Q: The target is an AMP-binding enzyme from an unclassified Nostoc, possibly just one domain of it: MEVEQCLYRHEAVLECAVIAIPHAKRGEVPKAFVTLKEGAQVTEQELIQFCRYQIAAFKCPTTIEFTTLPKTSTGKIQKYLLREKEWVGYEKRIYGG

The starting design is an 83-residue minibinder: GIIERFEKLRSLIEEAVKKGPSDNLMFLEDVTDKILDKKEEKVKNGEKISEKSIEILDELIEGLENGDKDINRLINIILDMPQ

Folding the sequences together gives this model.
């Protein structure tokens, strides 16, 4: 939650979710999925830099995808759908994680 | 050329990580690899790399060659890379 709370502080961010994704050298790294407020503009690099000034480097995402987030009918963000998409082609444990 | 700069920067960072890995160095490697992958795609498509981008590459290469220990400074420099 630390990374998500950091991203929510940015005035451009409407919603976000952070998950672990596969990385060839590190095994897993954080990736953020962000919905921007209407009319807001911020780049991936600007948000990464914003996080870097607030939390430890290894917690910061190196990839931010600007997208709408999948939600239940009650508005809960469905991170498992994001994980399934990112872990396509990976097996067990990490895929389920 | 520009491709040689990309290769040199990647090599210098990889060497630095091998000599003494740290969270900041590994973050620098990961973000740099991502940014350079995008720049290499542009070059493959015939796009020119801006003078600002070349200046950033040269500053990073020089810092790493001179043993600059302020990895946070290098991270800030690469994050200023123009899209």
């Amino acid at each position: 939650m630390e990374v998500e709370q950091c991203l929510y502080r940015h005035e451009a961010v409407l919603e976000c979710a952070v998950i672990a994704i596969p990385h060839a050298k590190r095994g897993e790294v954080p990736k953020a999925f962000v919905t921007l407020k209407e009319g807001a503009q911020v780049t991936e690099q600007e948000l990464i830099q914003f996080c870097r000034y607030q939390i430890a480097a290894f917690k910061c995402p190196t990839t931010i995808e600007f997208t709408t987030l999948p939600k239940t009918s009650t508005g809960k963000i469905q991170k498992y759908l994001l994980r399934e998409k990112e872990w396509v082609g990976y097996e067990k444990r990490i895929y389920g994680g | 050329g520009i491709i040689e700069r990309f290769e040199k920067l990647r090599s210098l960072i990889e060497e630095a990580v091998k000599k003494g890995p740290s969270d900041n160095l590994m973050f620098l490697e990961d973000v740099t690899d991502k940014i350079l992958d995008k720049k290499e795609e542009k070059v493959k498509n015939g796009e020119k790399i801006s003078e600002k981008s070349i200046e950033i590459l040269d500053e990073l290469i020089e810092g790493l060659e001179n043993g600059d220990k302020d990895i946070n400074r290098l991270i800030n420099i690469i994050l200023d890379m123009p899209q």

Where do they meet?

A: The binder uses mainly its second and fourth helices. The target site includes helical residues Glu44, Gln45, Ile48, Gln49, Arg52, Tyr53, Ala57 and Phe58, strand residues His23, Arg26 and Thr63, and loop residues Lys25, Cys60 and Thr62. All structures and binding outcomes here are computed, not measured.

Q: The first step changes aspartate 23 to isoleucine. In the binder's second helix, Asp23 rests against target Phe58. What happens?

A: Predicted affinity falls, and the variant has no reliable pose. A hydrophobic side chain might seem a natural partner for phenylalanine, so the contacts don't explain this. The starting design remains the parent sequence, the best so far, on which each step builds.

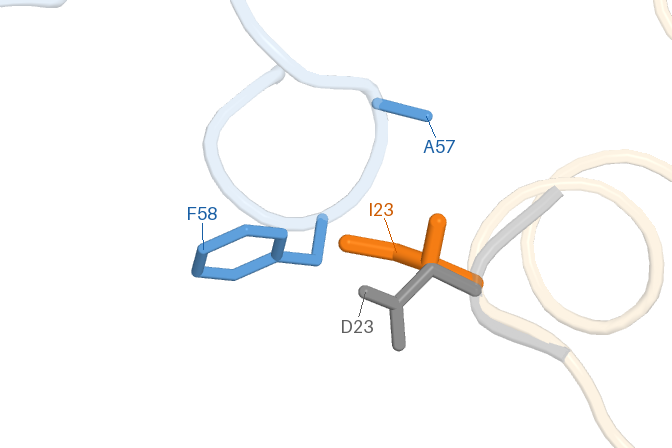
Aspartate 23 to isoleucine, overlaid on the parent's pose near Ala57 and Phe58, with the old side chain gray, the new one orange and target residues blue. Dashes in these pictures mark polar contacts in a single prediction; the discussion ignores those that don't recur across predictions.

Q: What about asparagine 24 to aspartate with glutamine 83 to methionine? Binder Asn24 grazes target Ala57, while Gln83, at the binder's tip, grazes target Thr43 and Gln45.

A: The pair is predicted to boost binding and enters the parent sequence. Asp24 still skims target Ala57, and Met83 skims Gln45. Such faint contacts offer no clear reason, and neither mutation can be credited alone.

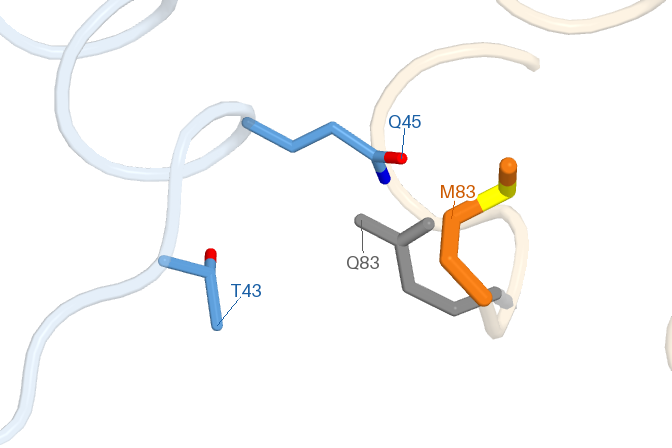
Glutamine 83 to methionine, with target Thr43 and Gln45.

Q: Next come aspartate 30 to phenylalanine and aspartate 70 to asparagine. Binder Asp30 hydrogen-bonds to target His23, forms a salt bridge with Arg26 and lies against Thr62. Binder Asp70, in a loop, has no lasting target contact.

A: This is a much poorer predicted binder, with no dependable placement. Losing the charge that pairs with target Arg26 is a plausible cause, though the two mutations aren't separated.

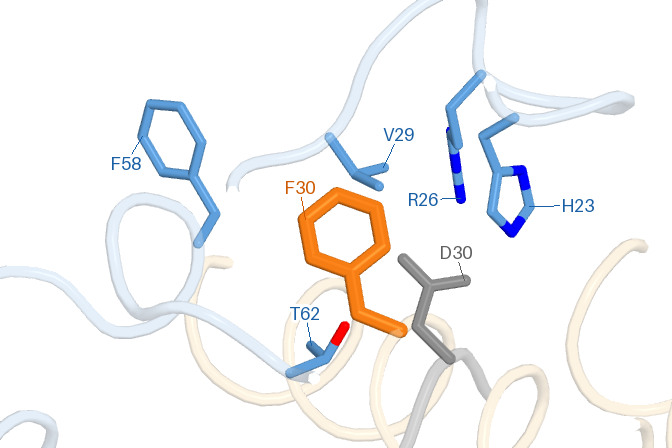
Aspartate 30 to phenylalanine, with target His23, Arg26 and Thr62.

Q: And lysine in the second helix, phenylalanine 27 to lysine? The binder's ring nestles against target Arg52, Ala57, Cys60 and Thr62.

A: Predicted affinity falls steeply, and the docking becomes uncertain. Lysine probably cannot replace the ring's broad nonpolar surface, and it would bring positive charge near target Arg52.

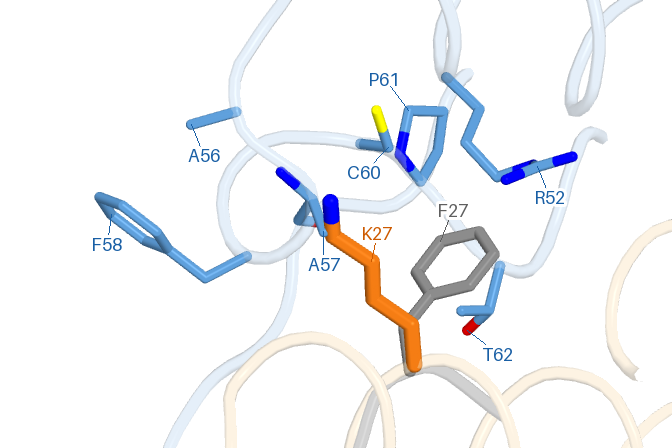
Phenylalanine 27 to lysine, overlaid on the parent's pose among target Arg52, Ala57, Cys60 and Thr62.

Q: How does aspartate 30 to glutamate fare, where the binder meets target His23, Arg26 and Thr62?

A: It is far inferior by the score, with no trustworthy pose. Glutamate keeps the charge but is one carbon longer, so charge alone seems insufficient. Both replacements tried here are larger than aspartate, suggesting that fit matters.

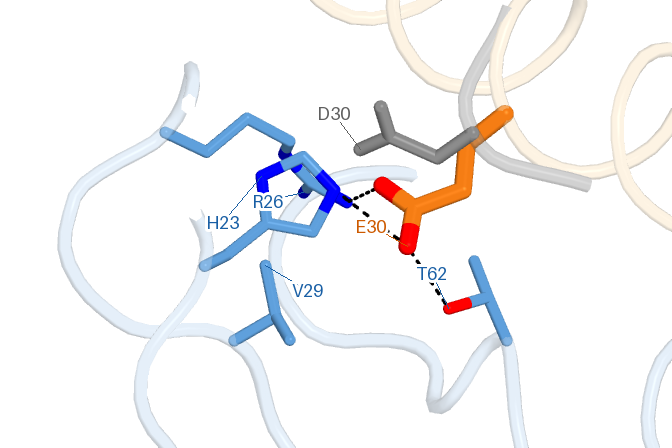
Aspartate 30 to glutamate, with target His23, Arg26 and Thr62.

Q: What does phenylalanine 27 to histidine do in the target patch around Ala57 and Cys60?

A: It is predicted to diminish binding greatly, leaving the pose unresolved. Histidine is aromatic but smaller and more polar, and probably covers this patch poorly.

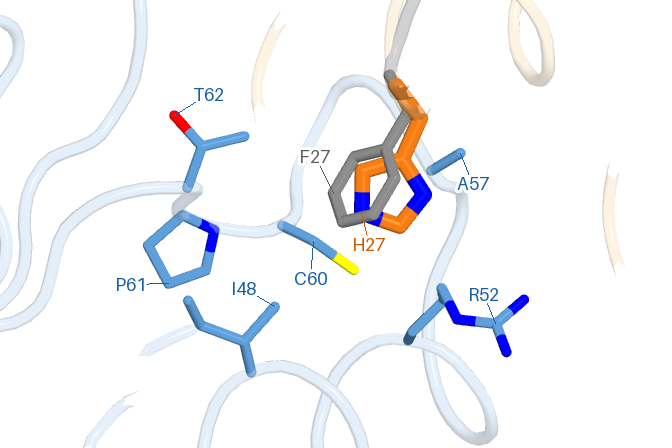
Phenylalanine 27 to histidine, overlaid on the parent's pose near target Ile48, Arg52, Ala57 and Cys60.

Q: Another step combines isoleucine 35 to methionine and leucine 79 to valine. Binder Ile35 leans on target Gln45. Leu79, in the binder's fourth helix, touches target Gln45, Ile48 and Gln49, with a backbone hydrogen bond to Gln45.

A: Predicted affinity falls sharply, and no convincing complex emerges. Valine may be too short to reach the target helix, or methionine may fit badly; either or both could be responsible.

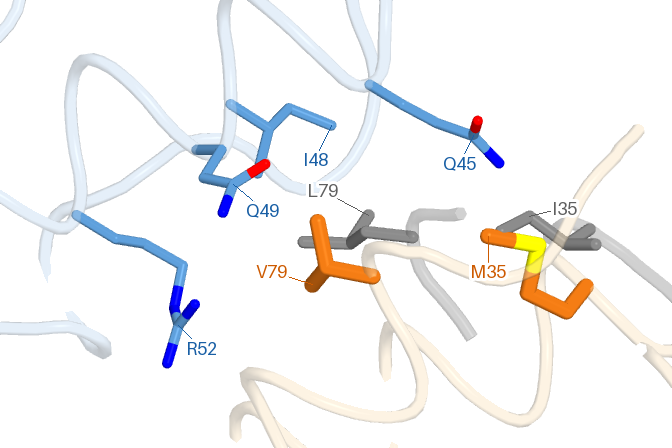
Leucine 79 to valine and isoleucine 35 to methionine, with target Gln45, Ile48, Gln49 and Arg52.

Q: Suppose the only mutation is isoleucine 35 to valine, at that contact with target Gln45?

A: The result is a poorer predicted binder. Val35 keeps no consistent contact with the target, suggesting that isoleucine's extra carbon supplies the necessary reach.

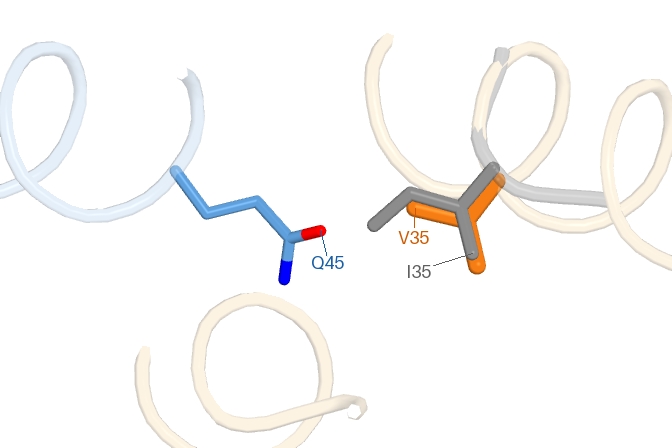
Isoleucine 35 to valine, with target Gln45.

Q: What about methionine 81 to arginine? This binder loop residue makes a backbone hydrogen bond with target Gln45.

A: It is inferior by the score, and its placement is uncertain. A backbone bond could in principle survive a side-chain swap, so the contacts leave the cause open.

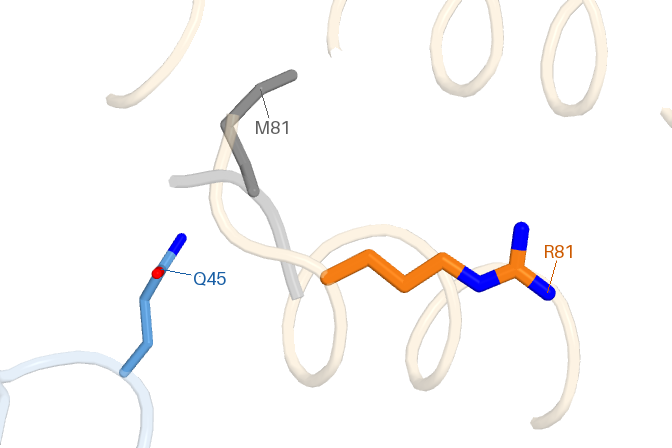
Methionine 81 to arginine, with target Gln45.

Q: And methionine 26 to phenylalanine? Binder Met26 lies along target Arg26 and also makes a backbone hydrogen bond with it.

A: Predicted affinity falls a long way, with no reliable pose. Flexible methionine may mold itself to the arginine in a way that a rigid ring cannot.

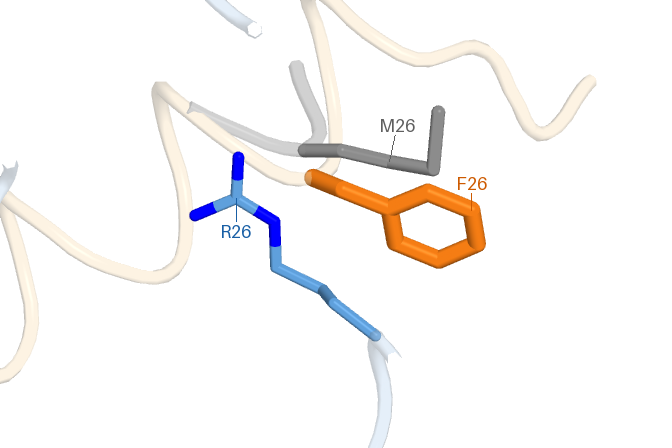
Binder methionine 26 to phenylalanine, with target Arg26.

Q: In the binder's fourth helix, Ile78 only brushes target Gln45. What follows from isoleucine 78 to phenylalanine?

A: The mutation is predicted to diminish binding substantially, and the complex is poorly defined. So slight a contact doesn't explain that; the ring might disturb the binder's own packing.

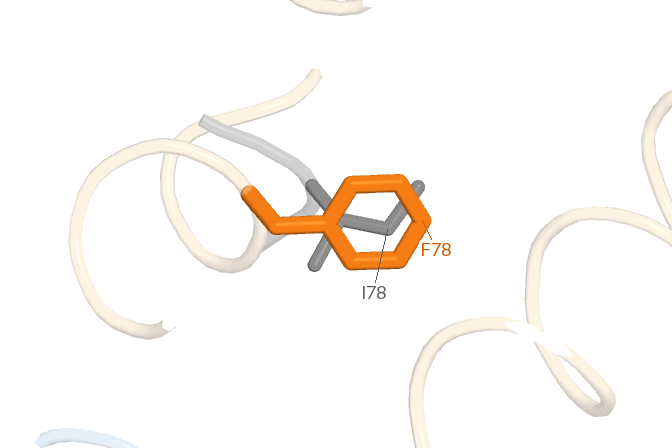
Isoleucine 78 to phenylalanine, with no target residue close enough to be drawn.

Q: How about phenylalanine 27 to isoleucine, against target Arg52, Ala57, Cys60 and Thr62?

A: It is a far poorer predicted binder, without a credible pose. Alongside lysine and histidine, this suggests that neither hydrophobicity nor a ring is enough: the patch seems to favor a large, flat, nonpolar side chain.

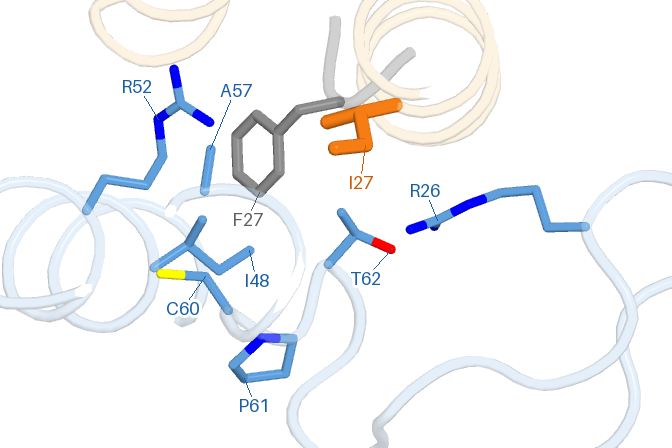
Phenylalanine 27 to isoleucine, with target Ile48, Arg52, Ala57, Cys60 and Thr62.

Q: Binder Lys38, in the second helix, forms a salt bridge with target Glu44. What does lysine 38 to tyrosine do?

A: Predicted affinity falls markedly, and the docking is unsettled. Neutral tyrosine cannot keep the charge pair, which is the likely cost.

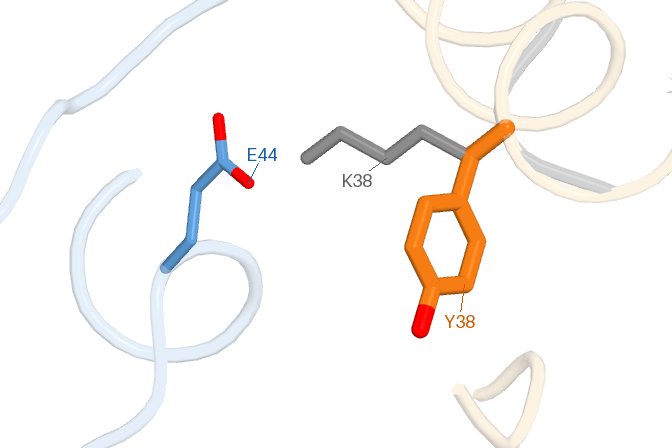
Lysine 38 to tyrosine, overlaid on the parent's pose beside target Glu44.

Q: And glutamate 29 to tyrosine? Binder Glu29 forms salt bridges with target Lys25 and Arg26.

A: The variant is much inferior by the score and cannot be placed with confidence. Tyrosine removes a negative charge facing a positive patch, probably weakening the attraction there.

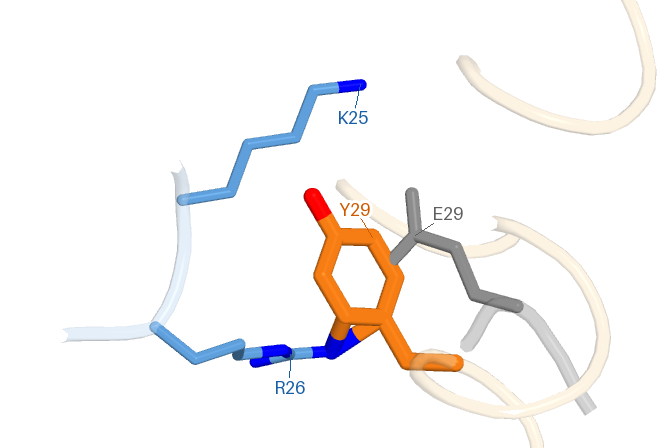
Glutamate 29 to tyrosine, with target Lys25 and Arg26.

Q: What comes of aspartate 80 to serine? In the binder's fourth helix, Asp80 has only a glancing contact with target Gln45.

A: Predicted affinity rises, so Ser80 joins the parent sequence. It too only skims target Gln45, but contacts shift elsewhere. Binder Asp24 gains a salt bridge with target Arg52, while binder Ile75 loses its packing and Asn76 its hydrogen bond with that arginine. Binder Asp30 also loses its hydrogen bond to target His23. The benefit may be indirect, and these trades don't clearly explain it.

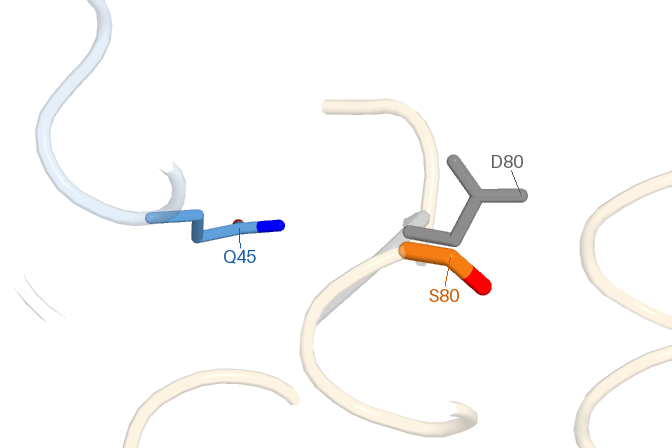
Aspartate 80 to serine, with target Gln45.

Q: And lysine 34 to histidine? Binder Lys34, in the second helix, forms a salt bridge with target Glu44, hydrogen-bonds to the Thr62 backbone and rests on Thr63.

A: This is a better predicted binder and becomes the parent sequence. His34 hydrogen-bonds to target Glu44 and sits against both Glu44 and Thr63. Binder Asp30, Ile35 and Ile75 regain packing against target Thr62, Gln45 and Arg52, respectively, while binder Asp24 loses its salt bridge. The compact ring may let the helices settle more snugly, with binder Lys38 still offsetting the charge of target Glu44.

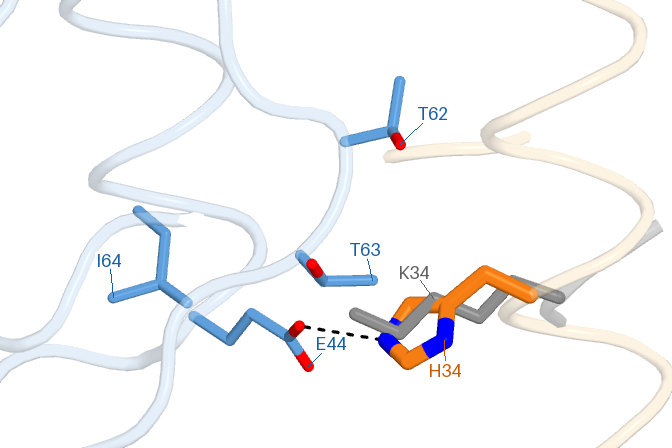
Lysine 34 to histidine, with target Glu44, Thr62 and Thr63.

Q: Which design is best overall?

A: The one carrying asparagine 24 to aspartate, lysine 34 to histidine, aspartate 80 to serine and glutamine 83 to methionine. It is far superior to the start by the score, and its interface is modelled with confidence: GIIERFEKLRSLIEEAVKKGPSDDLMFLEDVTDHILDKKEEKVKNGEKISEKSIEILDELIEGLENGDKDINRLINIILSMPM

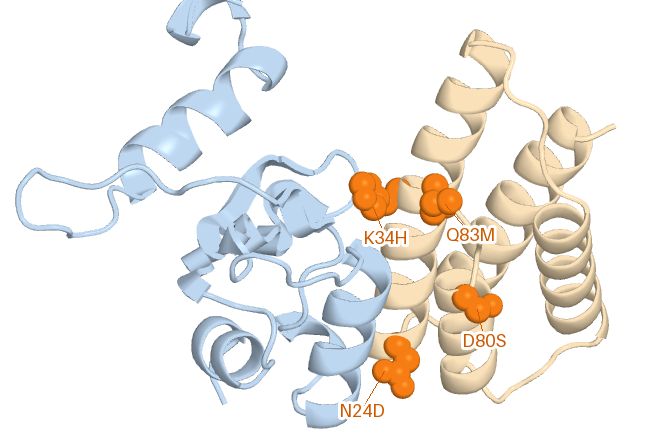
The whole final complex, with the target pale blue, the binder pale orange and side chains that differ from the start as orange spheres.

Q: What does this target want from a binder?

A: The predictions favor a large nonpolar ring at binder position 27, against target Ile48, Arg52, Ala57, Cys60 and Thr62. They favor acidic side chains facing target Lys25 and Arg26, supplied by binder Glu29, a short Asp30 and the untested Asp33, with flexible Met26 alongside. Opposite target Glu44, they favor the binder's positive Lys38 and compact, hydrogen-bonding His34.

Along the target helix from Gln45 to Tyr53, the final model uses binder Ile35, Ile75 and Leu79 for packing, and Asn72, Asn76 and the backbone at 79 and 81 for hydrogen bonds. At the binder's edges, the predictions favor Ser80 and, as a pair, Asp24 and Met83.

They argue against replacing binder Phe27, lengthening Asp30, shortening Ile35, introducing isoleucine at 23 or arginine at 81, and putting bulky aromatics at 26, 29, 38 or 78.